The target is hemerythrin from Clostridium, a member of a family best known for carrying oxygen on a pair of iron atoms; the chain shown may be one domain of the protein. The binder is a nanobody, a single antibody domain that reaches its target mainly through three loops, CDR1, CDR2 and CDR3. Both chains are numbered sequentially from their first residue.

Target sequence: MNLNWDNNLATGIVNIDNQHKELFDRINKLLIAMKEGKGKDEVIGTLNFLEDYVIKHFTEEEEIQKKNNYPKYSIQHKQHEEFKEELKELRRTFETTGTSALFVIKVQNRMSTWWRSHIRDLDKDLGKFLIENSK

Starting nanobody: QVQLQESGGGLVQAGGSLRLSCAASGRTFSISSMGWFRQAPGKEREFVAAIDWSEGITNYADSVKGRFTISRDNAKNTVYLQMNSLKPEDTAVYYCAALVEEVKGRLTPYWGQGTQVTVSS

In silico complex, binder last:
């Protein structure tokens, strides 16, 4: 049910990996609130908690990418902006339906697919790049 | 527009069973999920059970797990709630709900009028 951390998702960069674990925890808090049928205000609260950290994580990761002239920054940035737009659409759905428990399975699947693919395809590449270019 | 009609409520003794039905009619082509909520006197409406329409995956409130089973009949656009081992705290008006994707990516909620379930000691 929940989004589970898998060691195969490790980038090798401790700070990035710790932030990914915190993101998975916050996603799970949102999913639990939805699954238990918590009221709109409580579900929005868990979404805010998640969104705040998503913005922090993307901002810090992109600063690292820019400082190190990471070649795939544009693709990273595009995926980050698209995910932030998905969170805005999710918020609108929560605010207009009041029935978040009815679509928790769809949200769980989307979060799992997006984060696992993003980490596997881009963040692990970033980790390799940073390791190879560190002194 | 979608209309939801609940049936199957009533009075039952503790430990008994009831089966609720909810039939959707109207523009039901794009139902995304259906489920049940309940509202006891003096309390806020609370989630009971839901079923995703495409995959049939179910989700339950902790208070009803193991006692209630949600199921669906996609051909009839109907969901069922089998309620076993009923307790007085299950007494509530039970509402059917559906999420319908009327515009791609946008979900519109529809609610039934509710059906009373009363569980006596």
């Amino acid at each position: 049910m929940n989004l589970n951390w898998d060691n195969n998702l490790a980038t090798g960069i401790v700070n990035i990996d710790n932030q990914h674990k915190e993101l998975f925890d916050r996603i799970n808090k949102l999913l639990i609130a939805m699954k238990e049928g918590k009221g709109k205000d409580e579900v929005i609260g868990t979404l805010n908690f998640l969104e705040d950290y998503v913005i922090k994580h993307f901002t810090e990761e992109e600063e690292i990418q820019k400082k190190n002239n990471y070649p795939k920054y544009s693709i990273q940035h595009k995926q980050h902006e698209e995910f932030k737009e998905e969170l805005k659409e999710l918020r609108r759905t929560f605010e207009t339906t009041g029935t978040s428990a009815l679509f928790v399975i769809k949200v769980q699947n989307r979060m799992s697919t997006w984060w696992r693919s993003h980490i596997r395809d881009l963040d692990k590449d970033l980790g390799k790049f940073l390791i190879e270019n560190s002194k | 527009q979608v209309q939801l009609q609940e049936s199957g409520g009533g009075l039952v003794q503790a430990g008994g069973s009831l089966r609720l039905s909810c039939a959707a009619s109207g523009r039901t082509f794009s139902i995304s999920s259906m489920g049940w909520f309940r509202q006891a006197p003096g309390k806020e409406r609370e989630f009971v059970a839901a079923i995703d329409w495409s995959e049939g995956i179910t989700n339950y409130a902790d208070s009803v797990k193991g006692r209630f089973t949600i199921s669906r009949d996609n051909a009839k656009n109907t969901v069922y709630l089998q309620m076993n081992s009923l307790k007085p705290e299950d007494t509530a008006v039970y509402y059917c709900a559906a999420l319908v994707e009327e515009v791609k990516g946008r979900l519109t909620p529809y609610w039934g009028q509710g059906t009373q379930v009363t569980v006596s000691s």

The structures and binding effects described here all come from computation; none was measured in a laboratory.

The site is formed by two helical stretches of the target, running from about Glu89 to Asn109 and interrupted near Ser100. It mixes greasy residues (Leu102, Phe103, Ile105), threonines (Thr93, Thr96, Thr97) and charged ones (Glu89, Arg92, Lys106). In the starting model, the binder's Leu99 in CDR3 packed against the target's Leu102 and Phe103, while the binder's Asp52 and Arg106 formed salt bridges with the target's Lys106 and Glu89. This nanobody was the first template.

## P109F

The P109F mutant was a poorer predicted binder than the template. Position 109 lies late in CDR3, where the template's proline packed against the target's Thr97. With phenylalanine there, the model no longer placed the nanobody reliably. The larger aromatic ring may have been too bulky for a spot that had held a compact proline. The template stayed as it was.

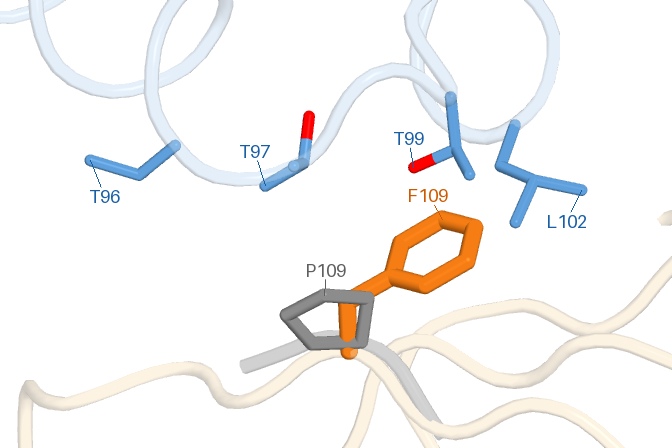
Close-up of P109F laid onto the earlier design's pose, with the old side chain in gray, the new one in orange and target residues, including Thr97 and Leu102, in blue. In every panel, a dashed line is a polar contact in that particular model; the text follows the consensus of the predictions, so the two can differ.

## D52Q/E55S/L99R

This triple mutant came out far behind the template in the prediction, and its pose was not dependable. Two substitutions were in CDR2: D52Q removed the acid that paired with the target's Lys106, and E55S altered a residue that only grazed the target's Asn109. The third, L99R in CDR3, put a positive charge where leucine had packed on Leu102 and Phe103. Losing a salt bridge and placing charge against a greasy patch could each have hurt, but the three changes came together and their shares cannot be separated. None was kept.

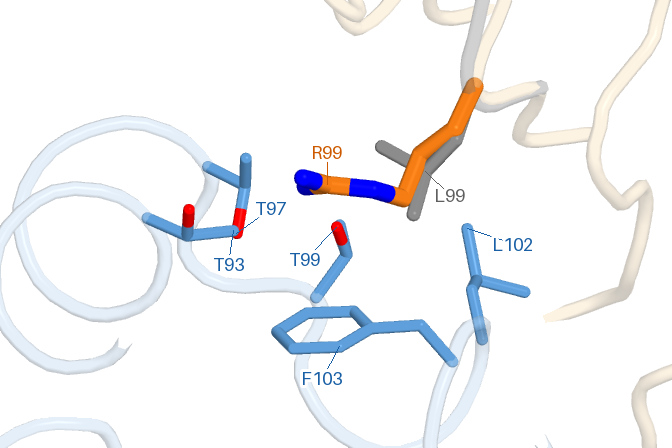
Close-up of L99R laid onto the earlier design's pose, with the target's Leu102 and Phe103 among the residues drawn.

## S33G

S33G made a far poorer predicted binder. Ser33, in CDR1, had used its side chain to hydrogen-bond to the backbone of the target's Leu102. Glycine has no side chain to make that bond, which is a plausible reason for the drop, and the model lost confidence in how the nanobody docked. Serine remained in the template.

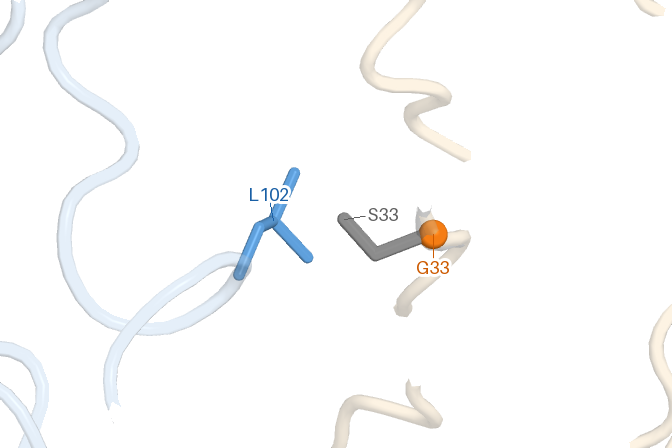
Close-up of S33G laid onto the earlier design's pose, with the target's Leu102 drawn.

## L99P

In the prediction, the L99P mutant fell far behind the template. Leu99 packed on the target's Leu102 and Phe103 from CDR3; with proline, no trustworthy placement emerged. Proline is smaller and stiffens the chain, so it may have both filled the greasy patch less well and disturbed the loop. The template was unchanged.

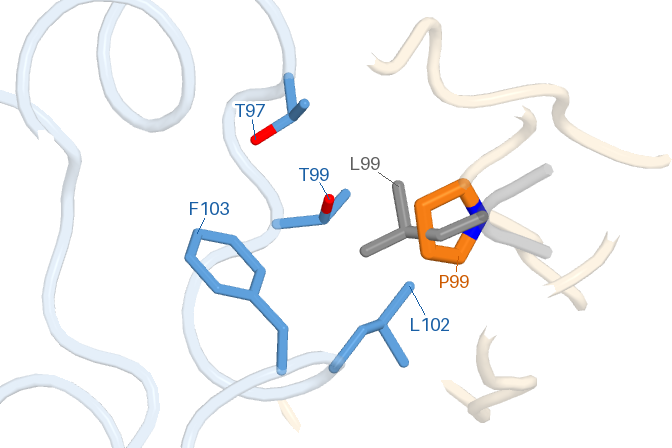
Close-up of L99P laid onto the earlier design's pose, with the target's Leu102 and Phe103 among the residues drawn.

## L99I

L99I, too, was a far poorer predicted binder than the template, again without a reliable pose. Isoleucine is as greasy as leucine and the same size, so loss of hydrophobic character cannot be the explanation. The two differ in where the side chain branches, and the contact with Leu102 and Phe103 may depend on that shape. Leucine stayed.

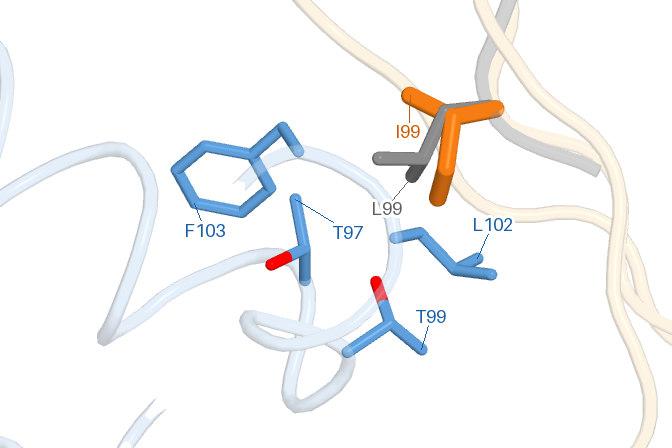
Close-up of L99I laid onto the earlier design's pose, with the target's Leu102 and Phe103 among the residues drawn.

## L107F

The L107F mutant was a better predicted binder than the template. In CDR3, Leu107 had touched only the target's Phe103. Phe107 packed on Leu90, Thr93, Phe103 and Lys106, and its backbone hydrogen-bonded to Thr93. The larger aromatic side chain probably helped by covering more of the surface. The whole pose shifted as well, and Ser33 gave up its hydrogen bond to the backbone of Leu102, so that bond was not indispensable in the new arrangement. L107F was carried forward into the template.

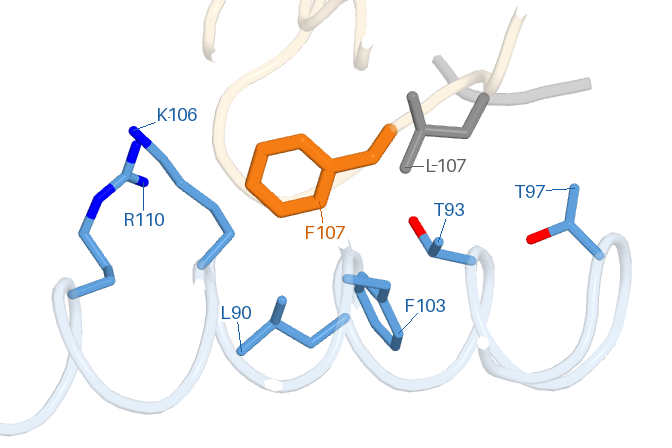
Close-up of L107F, with the target's Leu90, Thr93, Phe103 and Lys106 among the residues drawn.

## I57T/L99I/F107H

Set against the new template, this triple mutant was a far poorer predicted binder. His107 held on to Phe103 and hydrogen-bonded to Lys106, but lost the packing on Leu90 and Thr93 and the backbone bond to Thr93. Ile99 still touched Leu102 and Phe103 but no longer Lys106. In CDR2, Thr57 gained packing on Ile105, while the unaltered Asp52 lost its salt bridge with Lys106. The reduced reach of residue 107 may have contributed, though the substitutions cannot be told apart here. All three were dropped.

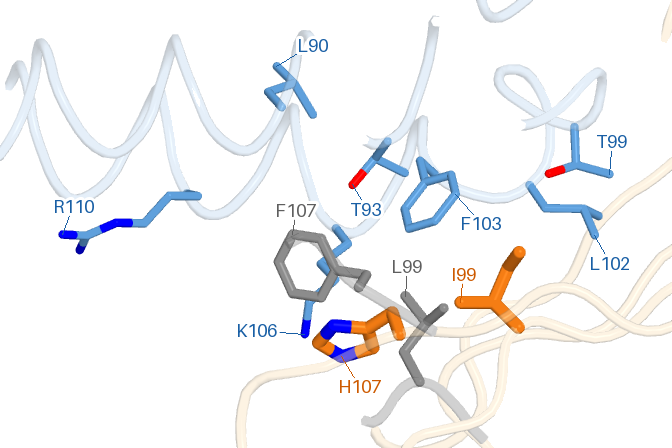
Close-up of F107H and L99I, with the target's Leu90, Thr93, Phe103 and Lys106 among the residues drawn.

## S33Y/G105Y/R106K

This triple mutant came out ahead of the template in the prediction. Ser33 had barely met the target in that pose; Tyr33 packed on Leu102 and Lys106 and hydrogen-bonded to Asn109. In CDR3, Gly105 had offered only backbone hydrogen bonds, to Leu90 and Thr93. Tyr105 packed on Glu89 and Arg92, hydrogen-bonded to Arg92, and made a backbone bond to Thr97. The binder's Lys106 packed on Thr96, giving up the salt bridge that Arg106 had made with Glu89. The pose shifted, and Asp52 lost its salt bridge with the target's Lys106. The two tyrosines, each with a ring to pack and a hydroxyl to hydrogen-bond, may have outweighed those losses, but the credit belongs to the set. All three substitutions entered the template.

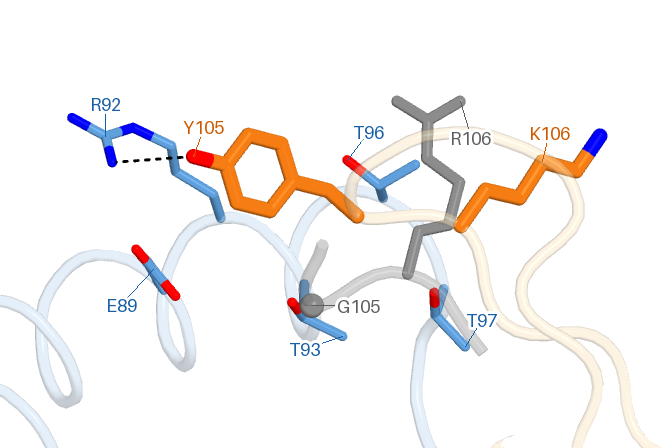
Close-up of G105Y and R106K, with the old binder laid onto the new pose and the target's Glu89, Arg92, Thr96 and Thr97 among the residues drawn.

## S32A

The S32A mutant was predicted to bind about as well as the template. Ser32, in CDR1, had hydrogen-bonded to the target's Lys106, and alanine kept no steady contact at all. That bond was probably worth little in the model, perhaps because Lys106 is also held by neighboring binder residues. With no gain to keep, the template retained serine.

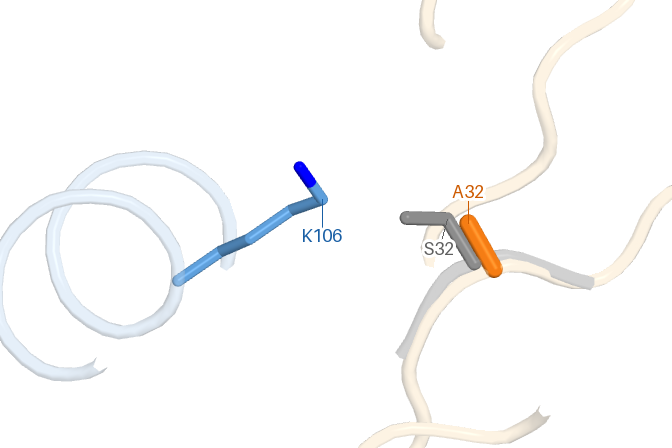
Close-up of S32A, with the target's Lys106 drawn.

## Y33R

Y33R was a far poorer predicted binder. Tyr33 had packed on the target's Leu102 and Lys106 and hydrogen-bonded to Asn109. Arg33 instead lay against Gly12, in a different pose altogether. An arginine beside Lys106 would bring two positive charges together, which may be why the original arrangement was abandoned. Tyrosine stayed in the template.

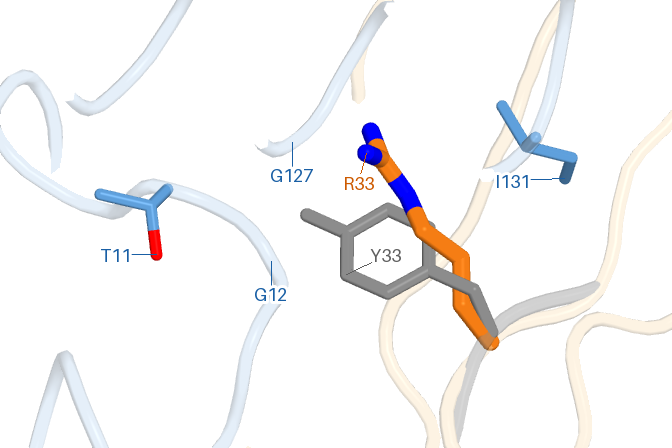
Close-up of Y33R, with the old binder laid onto the new pose and the target's Gly12 among the residues drawn.

## P109S

The P109S mutant was a better predicted binder than the template. Pro109 had packed on the target's Ser100; Ser109 hydrogen-bonded to it instead. A small polar side chain suits a polar neighbor, which may account for part of the gain. Elsewhere, Tyr33 and Ala50 now also packed on Ile105, and Asn59 hydrogen-bonded to Asn109. P109S joined the template.

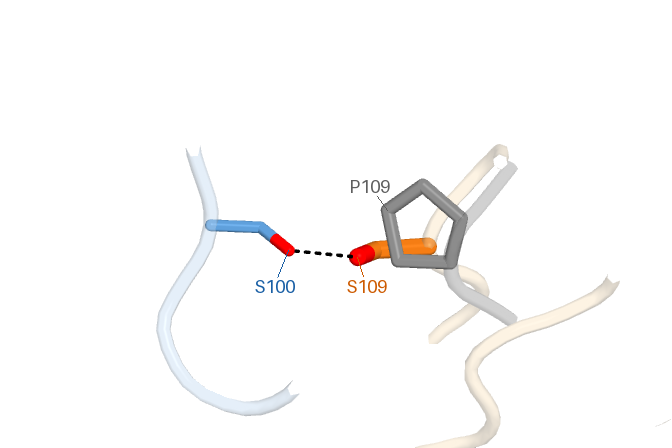
Close-up of P109S, with the target's Ser100 drawn.

## Y33F/G35D/F107L

This combination was a far poorer predicted binder than the template, and its docking could not be modelled with confidence. Y33F removed the hydroxyl that hydrogen-bonded to Asn109. G35D put a negative charge at a CDR1 position that only brushed Leu102. F107L replaced the ring that packed on Thr93 and Lys106. Any of these might have done harm, and nothing here separates them. The template did not change.

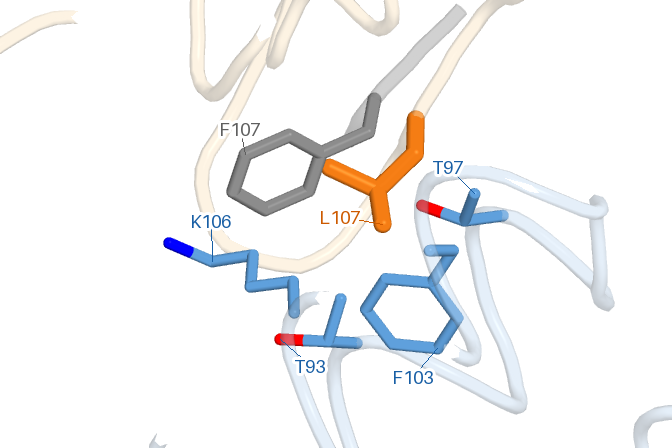
Close-up of F107L laid onto the earlier design's pose, with the target's Thr93, Thr97, Phe103 and Lys106 drawn.

## A50V

With A50V, the mutant came out behind the template in the prediction. Ala50, in CDR2, had packed on the target's Ile105. Val50, although larger and greasier, only skimmed Leu102, Ile105 and Asn109. Phe37 gained contact with Ile105 while Asn59 lost it. The extra bulk may have disturbed a close fit. Alanine was retained.

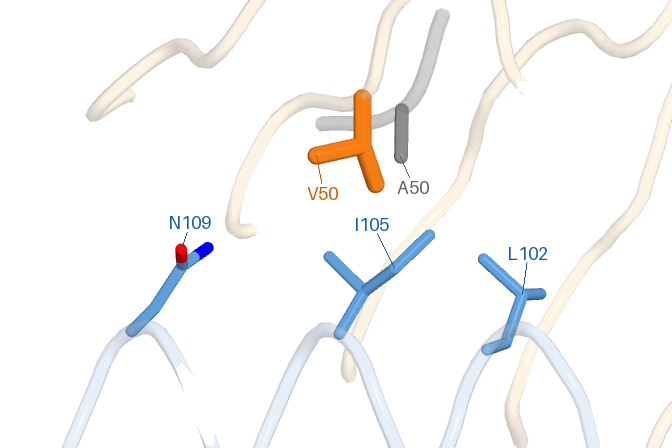
Close-up of A50V, with the target's Leu102, Ile105 and Asn109 drawn.

## Y33F/G35R/L99P

This triple mutant was a far poorer predicted binder, with no reliable pose. It combined loss of the Tyr33 hydroxyl, a positive charge at position 35 and proline in place of Leu99, which had packed on Leu102, Phe103 and Lys106. L99P had been just as damaging alone in the starting nanobody, so it is a likely contributor, but the other two cannot be cleared. The template was kept.

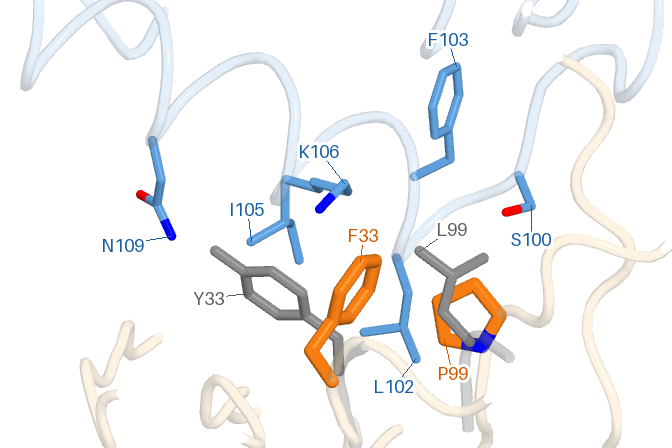
Close-up of Y33F and L99P laid onto the earlier design's pose, with the target's Leu102, Phe103, Lys106 and Asn109 among the residues drawn.

## Y33E

The Y33E mutant matched the template in the prediction, neither clearly ahead nor behind. Glu33 gave up the contacts with Leu102 and Ile105 and the hydrogen bond to Asn109, keeping only its packing on Lys106. Its negative charge beside that lysine may have made up for the lost contacts. Tyrosine stayed in place.

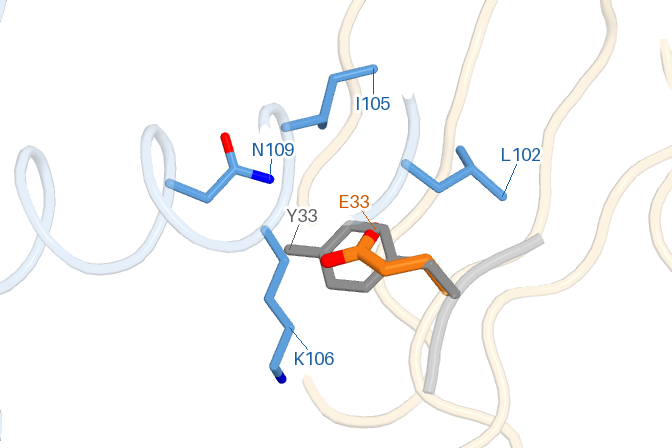
Close-up of Y33E, with the target's Leu102, Ile105, Lys106 and Asn109 drawn.

## The final design

The best predicted binder overall was the P109S mutant, which carried S33Y, G105Y, R106K, L107F and P109S relative to the starting nanobody. It was predicted to bind far better than that start, and its interface was modelled with confidence.

Final nanobody: QVQLQESGGGLVQAGGSLRLSCAASGRTFSISYMGWFRQAPGKEREFVAAIDWSEGITNYADSVKGRFTISRDNAKNTVYLQMNSLKPEDTAVYYCAALVEEVKYKFTSYWGQGTQVTVSS

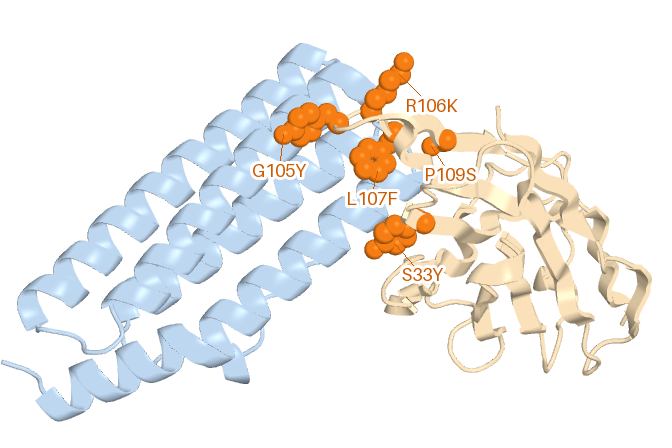
The whole final complex, with the target in pale blue, the binder in pale orange and the side chains that differ from the start as orange spheres.

## What this target wants from a binder

The predictions favor a CDR3 that covers the helices with greasy and aromatic side chains. Position 99 carries much of that load: leucine packed on the target's Leu102 and Phe103, and neither proline nor isoleucine could replace it alone. Arginine there also failed, though only in company. At position 107, phenylalanine was favored over leucine, for its wider packing and its backbone hydrogen bond. Tyrosine at 105, facing Glu89 and Arg92, came in with a successful set, so its own share is unproven, as is that of lysine at 106.

Position 109, near Ser100, favored a small polar serine over proline, and proline over bulky phenylalanine. Position 50, against Ile105, favored alanine over the larger valine.

Position 33 sits by Lys106. Tyrosine and glutamate were predicted to do about equally well there, whereas arginine was strongly disfavored, so added positive charge is best avoided. Glycine failed there too, though in the starting pose. The hydrogen bond from Ser32 to Lys106 appears dispensable.